Nanobody design against a bacterial hydrogenase maturation protease

A methionine on a β-strand marks this site on a bacterial hydrogenase maturation protease. The site also includes leucines, a glycine-rich loop and several charged side chains. Every complex described here is a computed model, and every outcome is a prediction drawn from such models rather than a measurement.

Target sequence: MTSNATPFTVQLRSDGYLVLPVSLAQRFFPADTLLAMPRGNELWLLPTRGPGGGGLLLKQRNPAGDRSVLVREVLHDDGPTGDLPAFWDDERGALRVALVPASSMTTQMTTHSFTDIS

Starting nanobody: QVQLVESGGGLVQTGGSLRLSCAASGRTGSIVLMGWFRQAPGKEREFVSSIILILDEPFYANSVKGRFTISRDNAKNTVYLQMNSLKAEDTAVYYCAAATTFRLDYYRERYYDYWGQGTQVTVSS

This is the structural model for those sequences.
């Protein structure tokens, strides 16, 4: 993983919901909306401007304020689930979630390919 | 509510070029993906190209890759399709479409929330 900052942990549940801790959601997604898209072996989450700004709505998951969003339709069916590492890419304005288990993430996110899907 | 209006269609000879435009108006802040579909007589509407607006990231159907280029002008809420090296099989009504979210199946028309009226492109020999 290429990182400029402190790594974060998010949870991708087997039912397709991505769960963001409240502190991460408040910090990077204050309007509770985002665009989710796959790029290589990562899931990119880009904040949008809130309701009416497009993207997916983050919904409160629990009394603590953790957020969740259904990402099943932007991911292939056979990717990893559970706790996943993430980092904030300040240059791109995106939270980049590695689609590999956190325990195996020491060097894997150095290569990705951007291609058309057709 | 979003309205999409296409322009730039017409008659052109094989090998020629056309540039289509799609102007969006209304609640355009909800749009994250804009693109083009086309429908030839007697055929189903098929994906041509789309672009993720905030990343300026394009996608193309294999049949148009290398010949068509999608681009946008943020200041004008307008998306363009530059069509070069046109072939007879490119003859169709071209529709602008917009979606409020991204899905892996972005090439399927059912995932687009707004549609224009279409503009005719006719390529003759």

Residues are numbered sequentially along each chain, not by an antibody scheme. At the outset, the binder's CDR1 meets target Leu35 and the loop from Gly52 to Gly55. CDR2 covers target Met37 and Leu46 and forms a salt bridge with Arg39, while CDR3 reaches target Met37, Pro38, Gly55 and the loop around Glu73. All mutations are in the binder, and each mutant is made from, and compared with, the best design so far, called the incumbent.

1. What does T101S/L104F do to the starting design? It is predicted to weaken binding, so the starting design stays. Binder Thr101 only grazes target Gly55 and Leu56, whereas Leu104 lies against target Val74 and His76 and shares a backbone hydrogen bond with Glu73. The mutant cannot be placed reliably on the target, so its contacts cannot tell us which mutation is responsible.

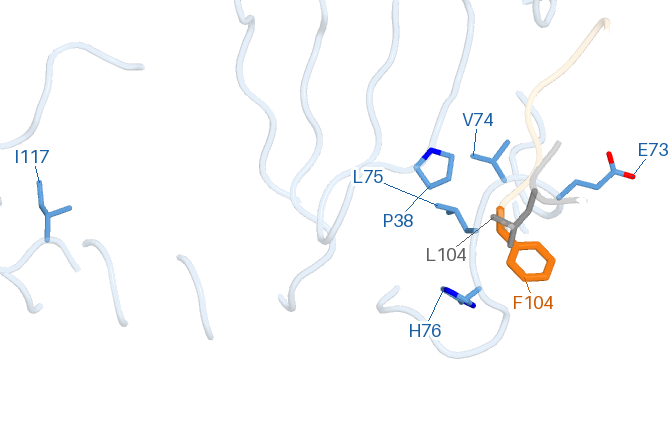
L104F beside target Glu73, Val74 and His76, with the old side chain in gray, the new one in orange and target residues in blue. These views use one predicted model apiece and draw its polar contacts as dashes; the text goes by what most predictions agree on, which may be fewer bonds.

2. How does T101I/L104K fare? Predicted affinity increases, and this mutant becomes the incumbent. Binder Ile101 rests on target Leu56, which threonine hardly reached, pairing hydrophobic side chains. Lys104 keeps the backbone bond to target Glu73 and the contacts with Val74 and His76, and adds Leu75. Lysine's long hydrocarbon stem can pack much as leucine does, and its charge may suit the nearby glutamate. Either mutation could supply the gain.

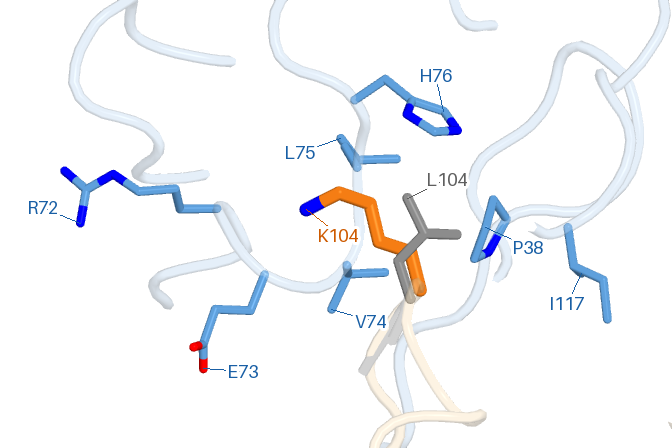
L104K beside target Glu73, Val74, Leu75 and His76.

3. What follows from I54Y in CDR2? It is predicted to stabilize the complex and is carried forward. Binder Ile54 packed only against target Leu46, but Tyr54 spans Leu35, Leu46 and Thr48. This mutation acts alone, so it earns the credit, probably because the longer, broader side chain covers more of a largely nonpolar patch.

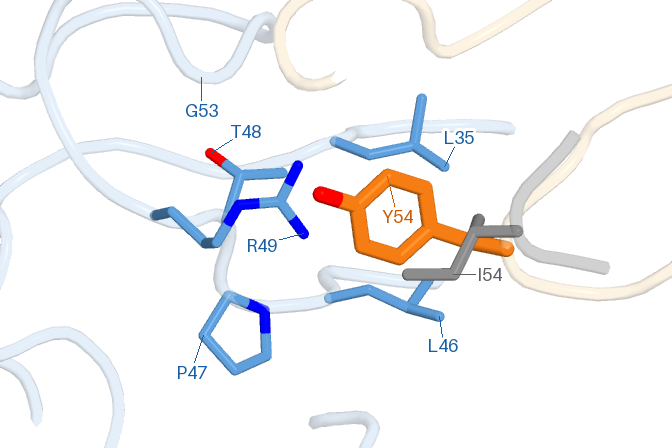
I54Y beside target Leu35, Leu46 and Thr48.

4. What is the effect of Y54V/K104Q? It is predicted to diminish binding sharply, and the incumbent stands. In the incumbent, binder Tyr54 covers the target's leucine patch, while Lys104 runs along target residues 73 to 76 and now also hydrogen-bonds to the backbone of Arg72. No dependable model of the mutant complex emerges. Valine presumably lacks tyrosine's reach, and glutamine removes a positive charge, but their effects cannot be separated.

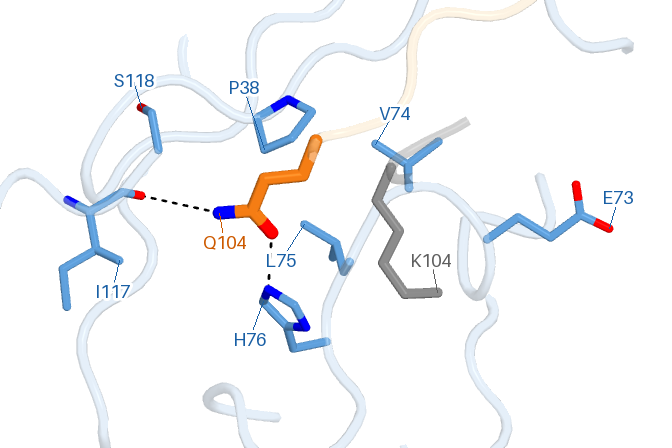
K104Q beside target Glu73, Val74, Leu75 and His76.

5. How does S30D/Y54V compare? It is predicted to be severely damaging and is dropped. Binder Ser30 only brushes target Gly52 to Gly54 in the incumbent, and the mutant's binding geometry is uncertain. Val54 recurs in another large loss, which casts suspicion on shortening the side chain that covers target Leu35, Leu46 and Thr48. An aspartate near the glycine loop's carbonyls could also be costly.

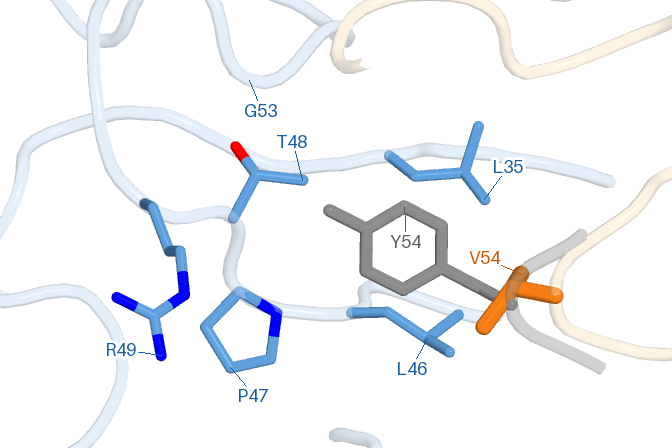
Y54V beside target Leu35, Leu46 and Thr48.

6. What happens with G29N in CDR1? Predicted affinity is essentially unchanged, and the incumbent keeps glycine. Binder Gly29 skims target Gly52 to Gly54. Asn29 does the same and just reaches target Arg49, so there appears to be room for a side chain, although this small polar one makes no firm contact.

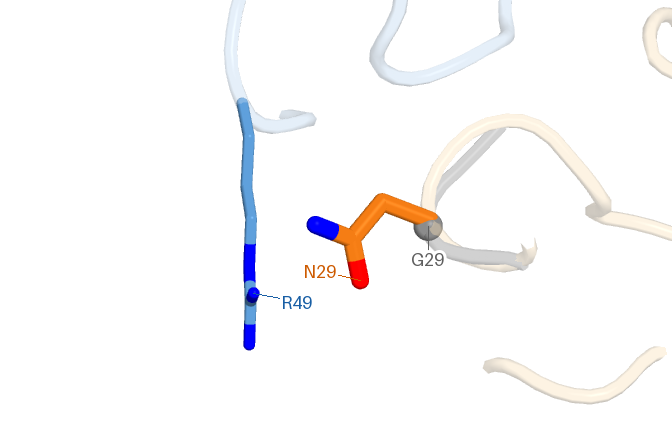
G29N beside target Arg49.

7. What does V32P/Y54R bring? It is predicted to destabilize the complex greatly and is discarded. Binder Val32 sits against target Leu35 and Gly54, and Tyr54 shares that leucine, so both mutations affect the same patch. Proline restricts the backbone and removes its amide hydrogen, while arginine puts a charge near nonpolar residues. Without a trustworthy model of the mutant complex, neither can be singled out.

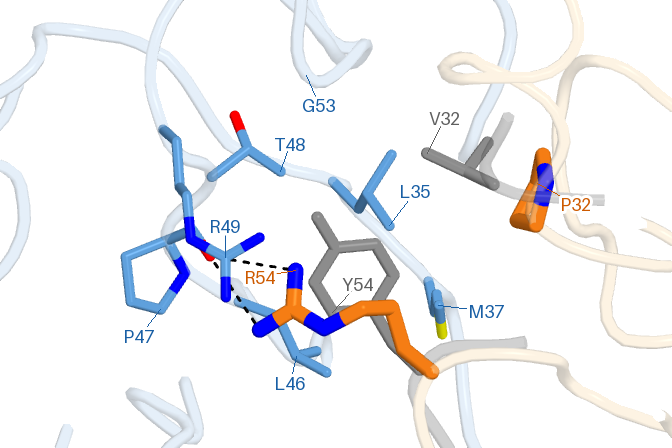
V32P/Y54R beside target Leu35, Met37, Leu46 and Thr48.

8. Where does V32Q/K104E lead? Predicted affinity decreases, so the incumbent remains. The binder shifts on the target, and Gln32 touches target Leu35 and Met37 instead of Leu35 and Gly54. Glu104 leaves the target's Glu73 loop for Arg39 and the backbone of Gly40. Binder Phe102 trades target Pro38 for Arg39, Thr100 loses its backbone bond to target Gly55, and Ile101 comes off target Leu56. Charge reversal near Glu73 plausibly displaces CDR3, though Gln32 may contribute.

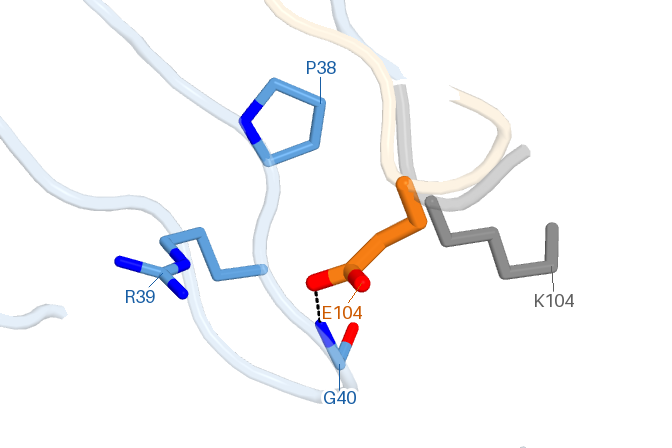
K104E beside target Pro38, Arg39 and Gly40, with the old binder laid onto the new pose.

9. What comes of I101N/F102Y in CDR3? The pair is predicted to be tolerated, with no clear gain, and is not adopted. Binder Asn101 retains target Leu56 and adds Gly55, while Tyr102 retains target Met37 and Pro38 and adds Val74. Binder Lys104 exchanges its packing against target Leu75 for a hydrogen bond to that residue's backbone. The aromatic ring and most contacts survive, which may explain the even result.

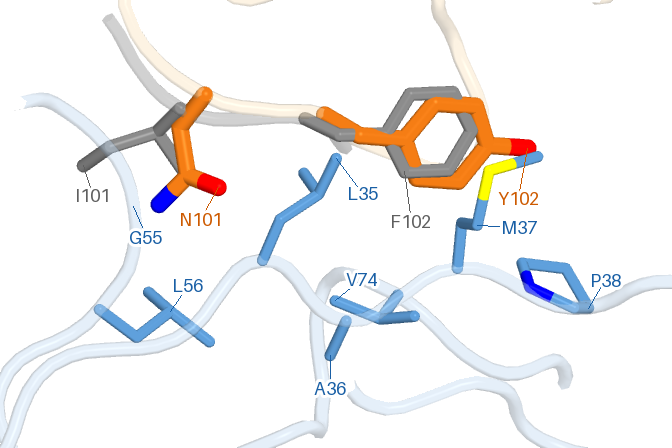
I101N/F102Y beside target Met37, Pro38, Gly55, Leu56 and Val74.

10. How does the complex respond to V32W/F102Y? Predicted affinity decreases steeply, and the mutant is set aside. It settles into no convincing arrangement on the target. Because binder Tyr102 was accommodated alongside Asn101, Trp32 is the likelier cause: its bulky indole may not fit where valine meets target Leu35 and Gly54.

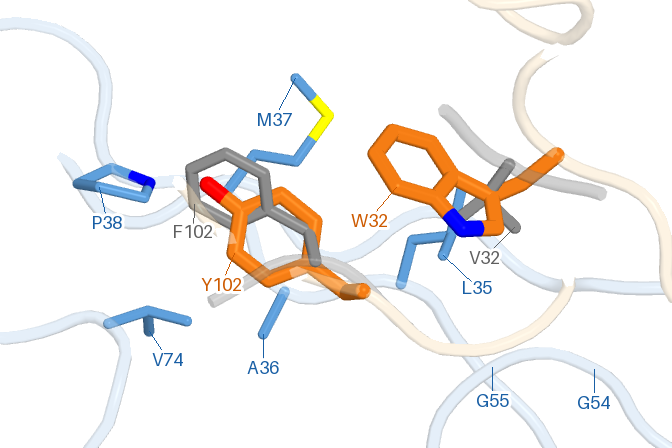
V32W/F102Y beside target Leu35, Met37, Pro38 and Gly54.

11. What about V32I/E109P? It is predicted to boost binding and becomes the incumbent. Binder Ile32 keeps target Leu35 and Gly54 and extends to Gly55, suggesting that an extra carbon fills a small gap. Neither glutamate nor proline at binder position 109 makes a lasting target contact. Proline might still shape CDR3, so the gain cannot be assigned to isoleucine alone.

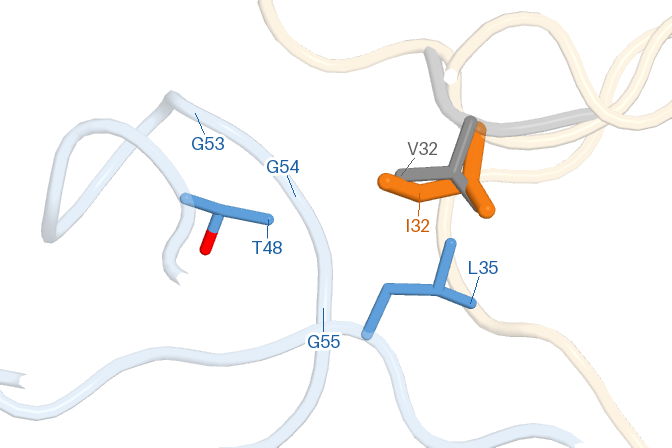
V32I beside target Leu35, Gly54 and Gly55.

12. What results from I32F/L55Y? It is predicted to weaken binding drastically, leaving the incumbent in place. Binder Ile32 fits against target Leu35 and the glycine loop, and Leu55 against target Arg39, Trp44 and Leu46. The mutant's placement is unresolved. Crowding at position 32 would agree with the tryptophan mutant, although Tyr55 could be a problem too.

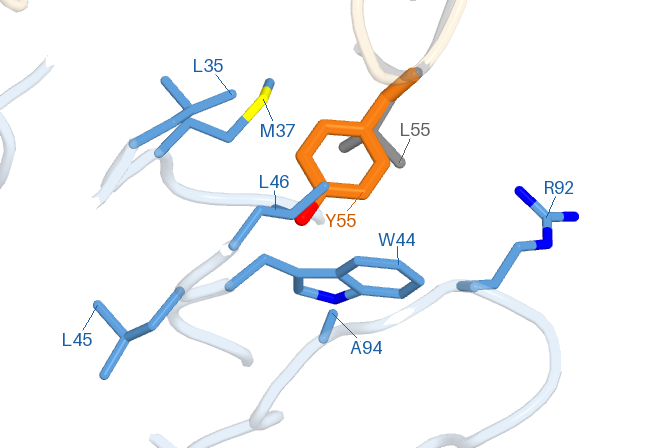
L55Y beside target Met37, Trp44 and Leu46, with the mutant laid onto the earlier design's pose.

13. How does G29F/I52V perform? It is predicted to strengthen binding, and both mutations are kept. Binder Phe29 lies against target Arg49 and Gly53, where glycine offered little, and aromatic rings generally pair well with arginine and exposed backbone. Val52 touches target Met37 as isoleucine did. Binder Ser30 also gains packing with target Gly53, and Phe102 with target Leu35. The new contacts point toward Phe29, but no mutant isolates it.

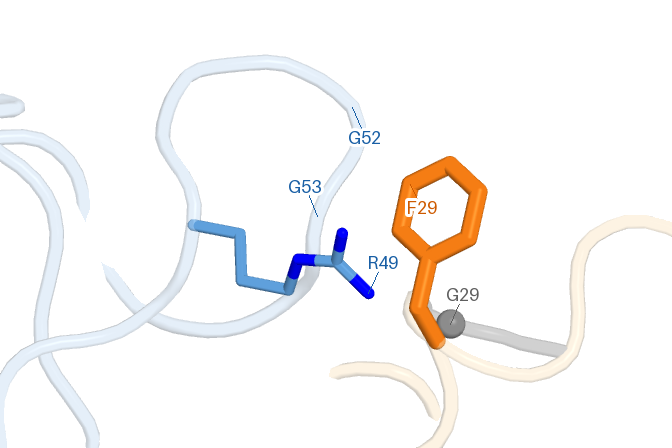
G29F beside target Arg49, Gly52 and Gly53.

14. What does Y54R/F59L do? Predicted binding holds about level, so the incumbent is retained. Binder Arg54 still covers target Leu35 and Leu46, and swaps the Thr48 contact for a hydrogen bond to the backbone of Pro47. Leu59 loses phenylalanine's faint touch on target Met37, while binder Leu55 leaves that methionine and Phe102 leaves target Leu35. Arginine's long stem apparently stands in for the ring. This makes Pro32 the stronger suspect in V32P/Y54R, though the backgrounds differ.

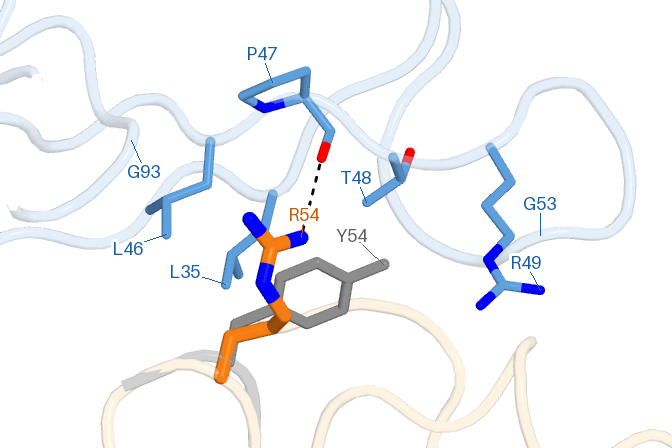
Y54R beside target Leu35, Leu46 and Pro47.

15. What is the outcome of Y54L/F102V? It is predicted to be highly damaging and is rejected. In the incumbent, binder Tyr54 covers target Leu35, Leu46 and Thr48, and Phe102 covers target Leu35, Met37, Pro38 and Val74. Shrinking both rings probably strips packing from the hydrophobic center of the interface, but the mutant yields no credible complex to confirm this.

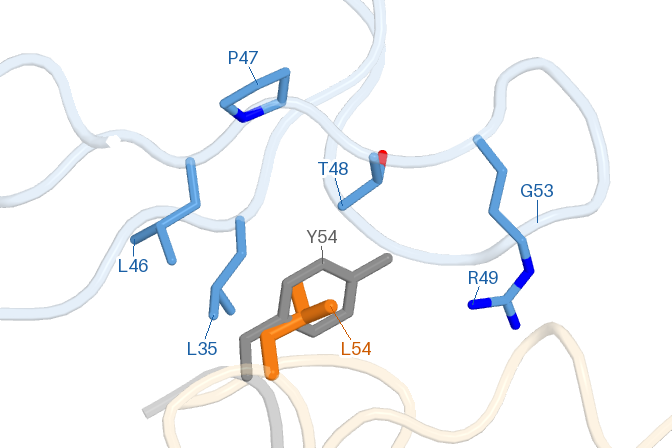
Y54L beside target Leu35, Leu46 and Thr48.

16. How does E57D affect the design? It is predicted to be neutral, and glutamate stays. Like Glu57, binder Asp57 touches target Met37 and forms a salt bridge with Arg39. The shorter acid seems able to do the same job.

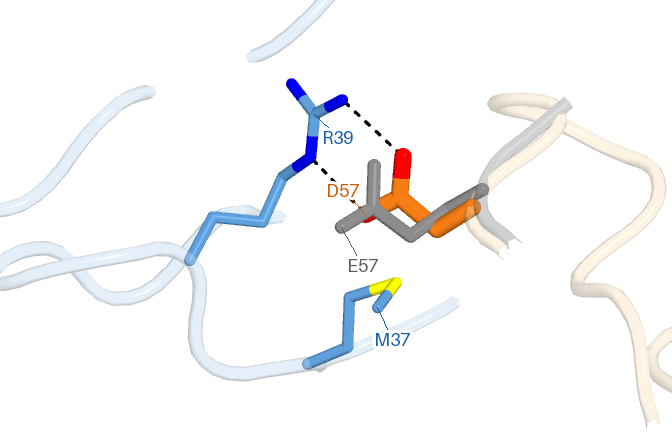
E57D beside target Met37 and Arg39.

17. What happens with L55V? It is predicted to be tolerated without clear benefit, so leucine stays. Binder Leu55 contacts target Met37, Arg39, Trp44 and Leu46, and Val55 keeps all but Trp44. Reaching that tryptophan therefore appears to matter little.

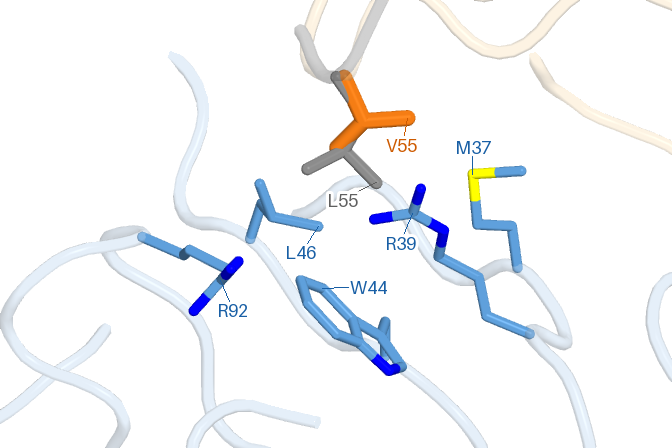
L55V beside target Met37, Arg39, Trp44 and Leu46.

The best design overall is mutant 13, which carries G29F/V32I/I52V/I54Y/T101I/L104K/E109P. It is predicted to bind far better than the starting nanobody, and its interface is modelled with confidence.

Final sequence: QVQLVESGGGLVQTGGSLRLSCAASGRTFSIILMGWFRQAPGKEREFVSSIVLYLDEPFYANSVKGRFTISRDNAKNTVYLQMNSLKAEDTAVYYCAAATIFRKDYYRPRYYDYWGQGTQVTVSS

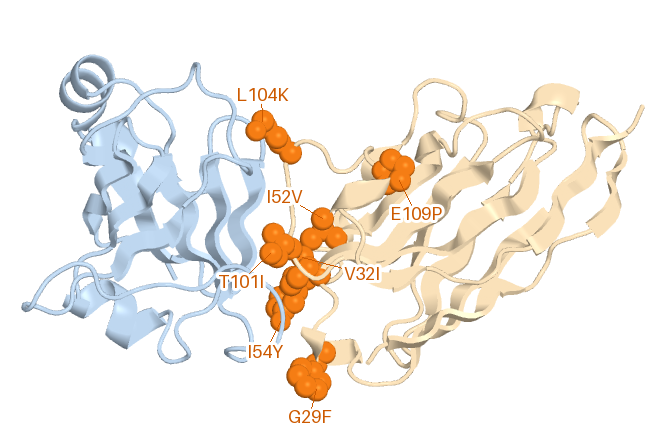
The whole final complex, with the target in pale blue, the binder in pale orange and side chains that differ from the start as orange spheres.

The predictions favor a binder that covers target Leu35, Met37 and Leu46 with nonpolar surface while holding the neighboring loops. Binder position 54 does best with reach: tyrosine improves on isoleucine, and arginine can substitute in at least one setting. Position 102 appears to want an aromatic ring, and position 32 a modest branched side chain, valine or isoleucine. Aliphatic residues serve at 52 and 55. Phenylalanine at 29, against target Arg49, and isoleucine at 101, against target Leu56, each belong to a favored pair of mutations.

Around that core, the favored models keep backbone hydrogen bonds from binder Thr100 to target Gly55 and from binder Lys104 to target Glu73, with the lysine lying along that loop. They also pair an acid at binder position 57 with target Arg39, and binder Arg103 with target Glu73. What to avoid is less certain, because every predicted loss involves paired mutations. The predictions argue against aromatic residues or proline at 32, valine or leucine at 54, a small residue at 102, and a negative charge at 104.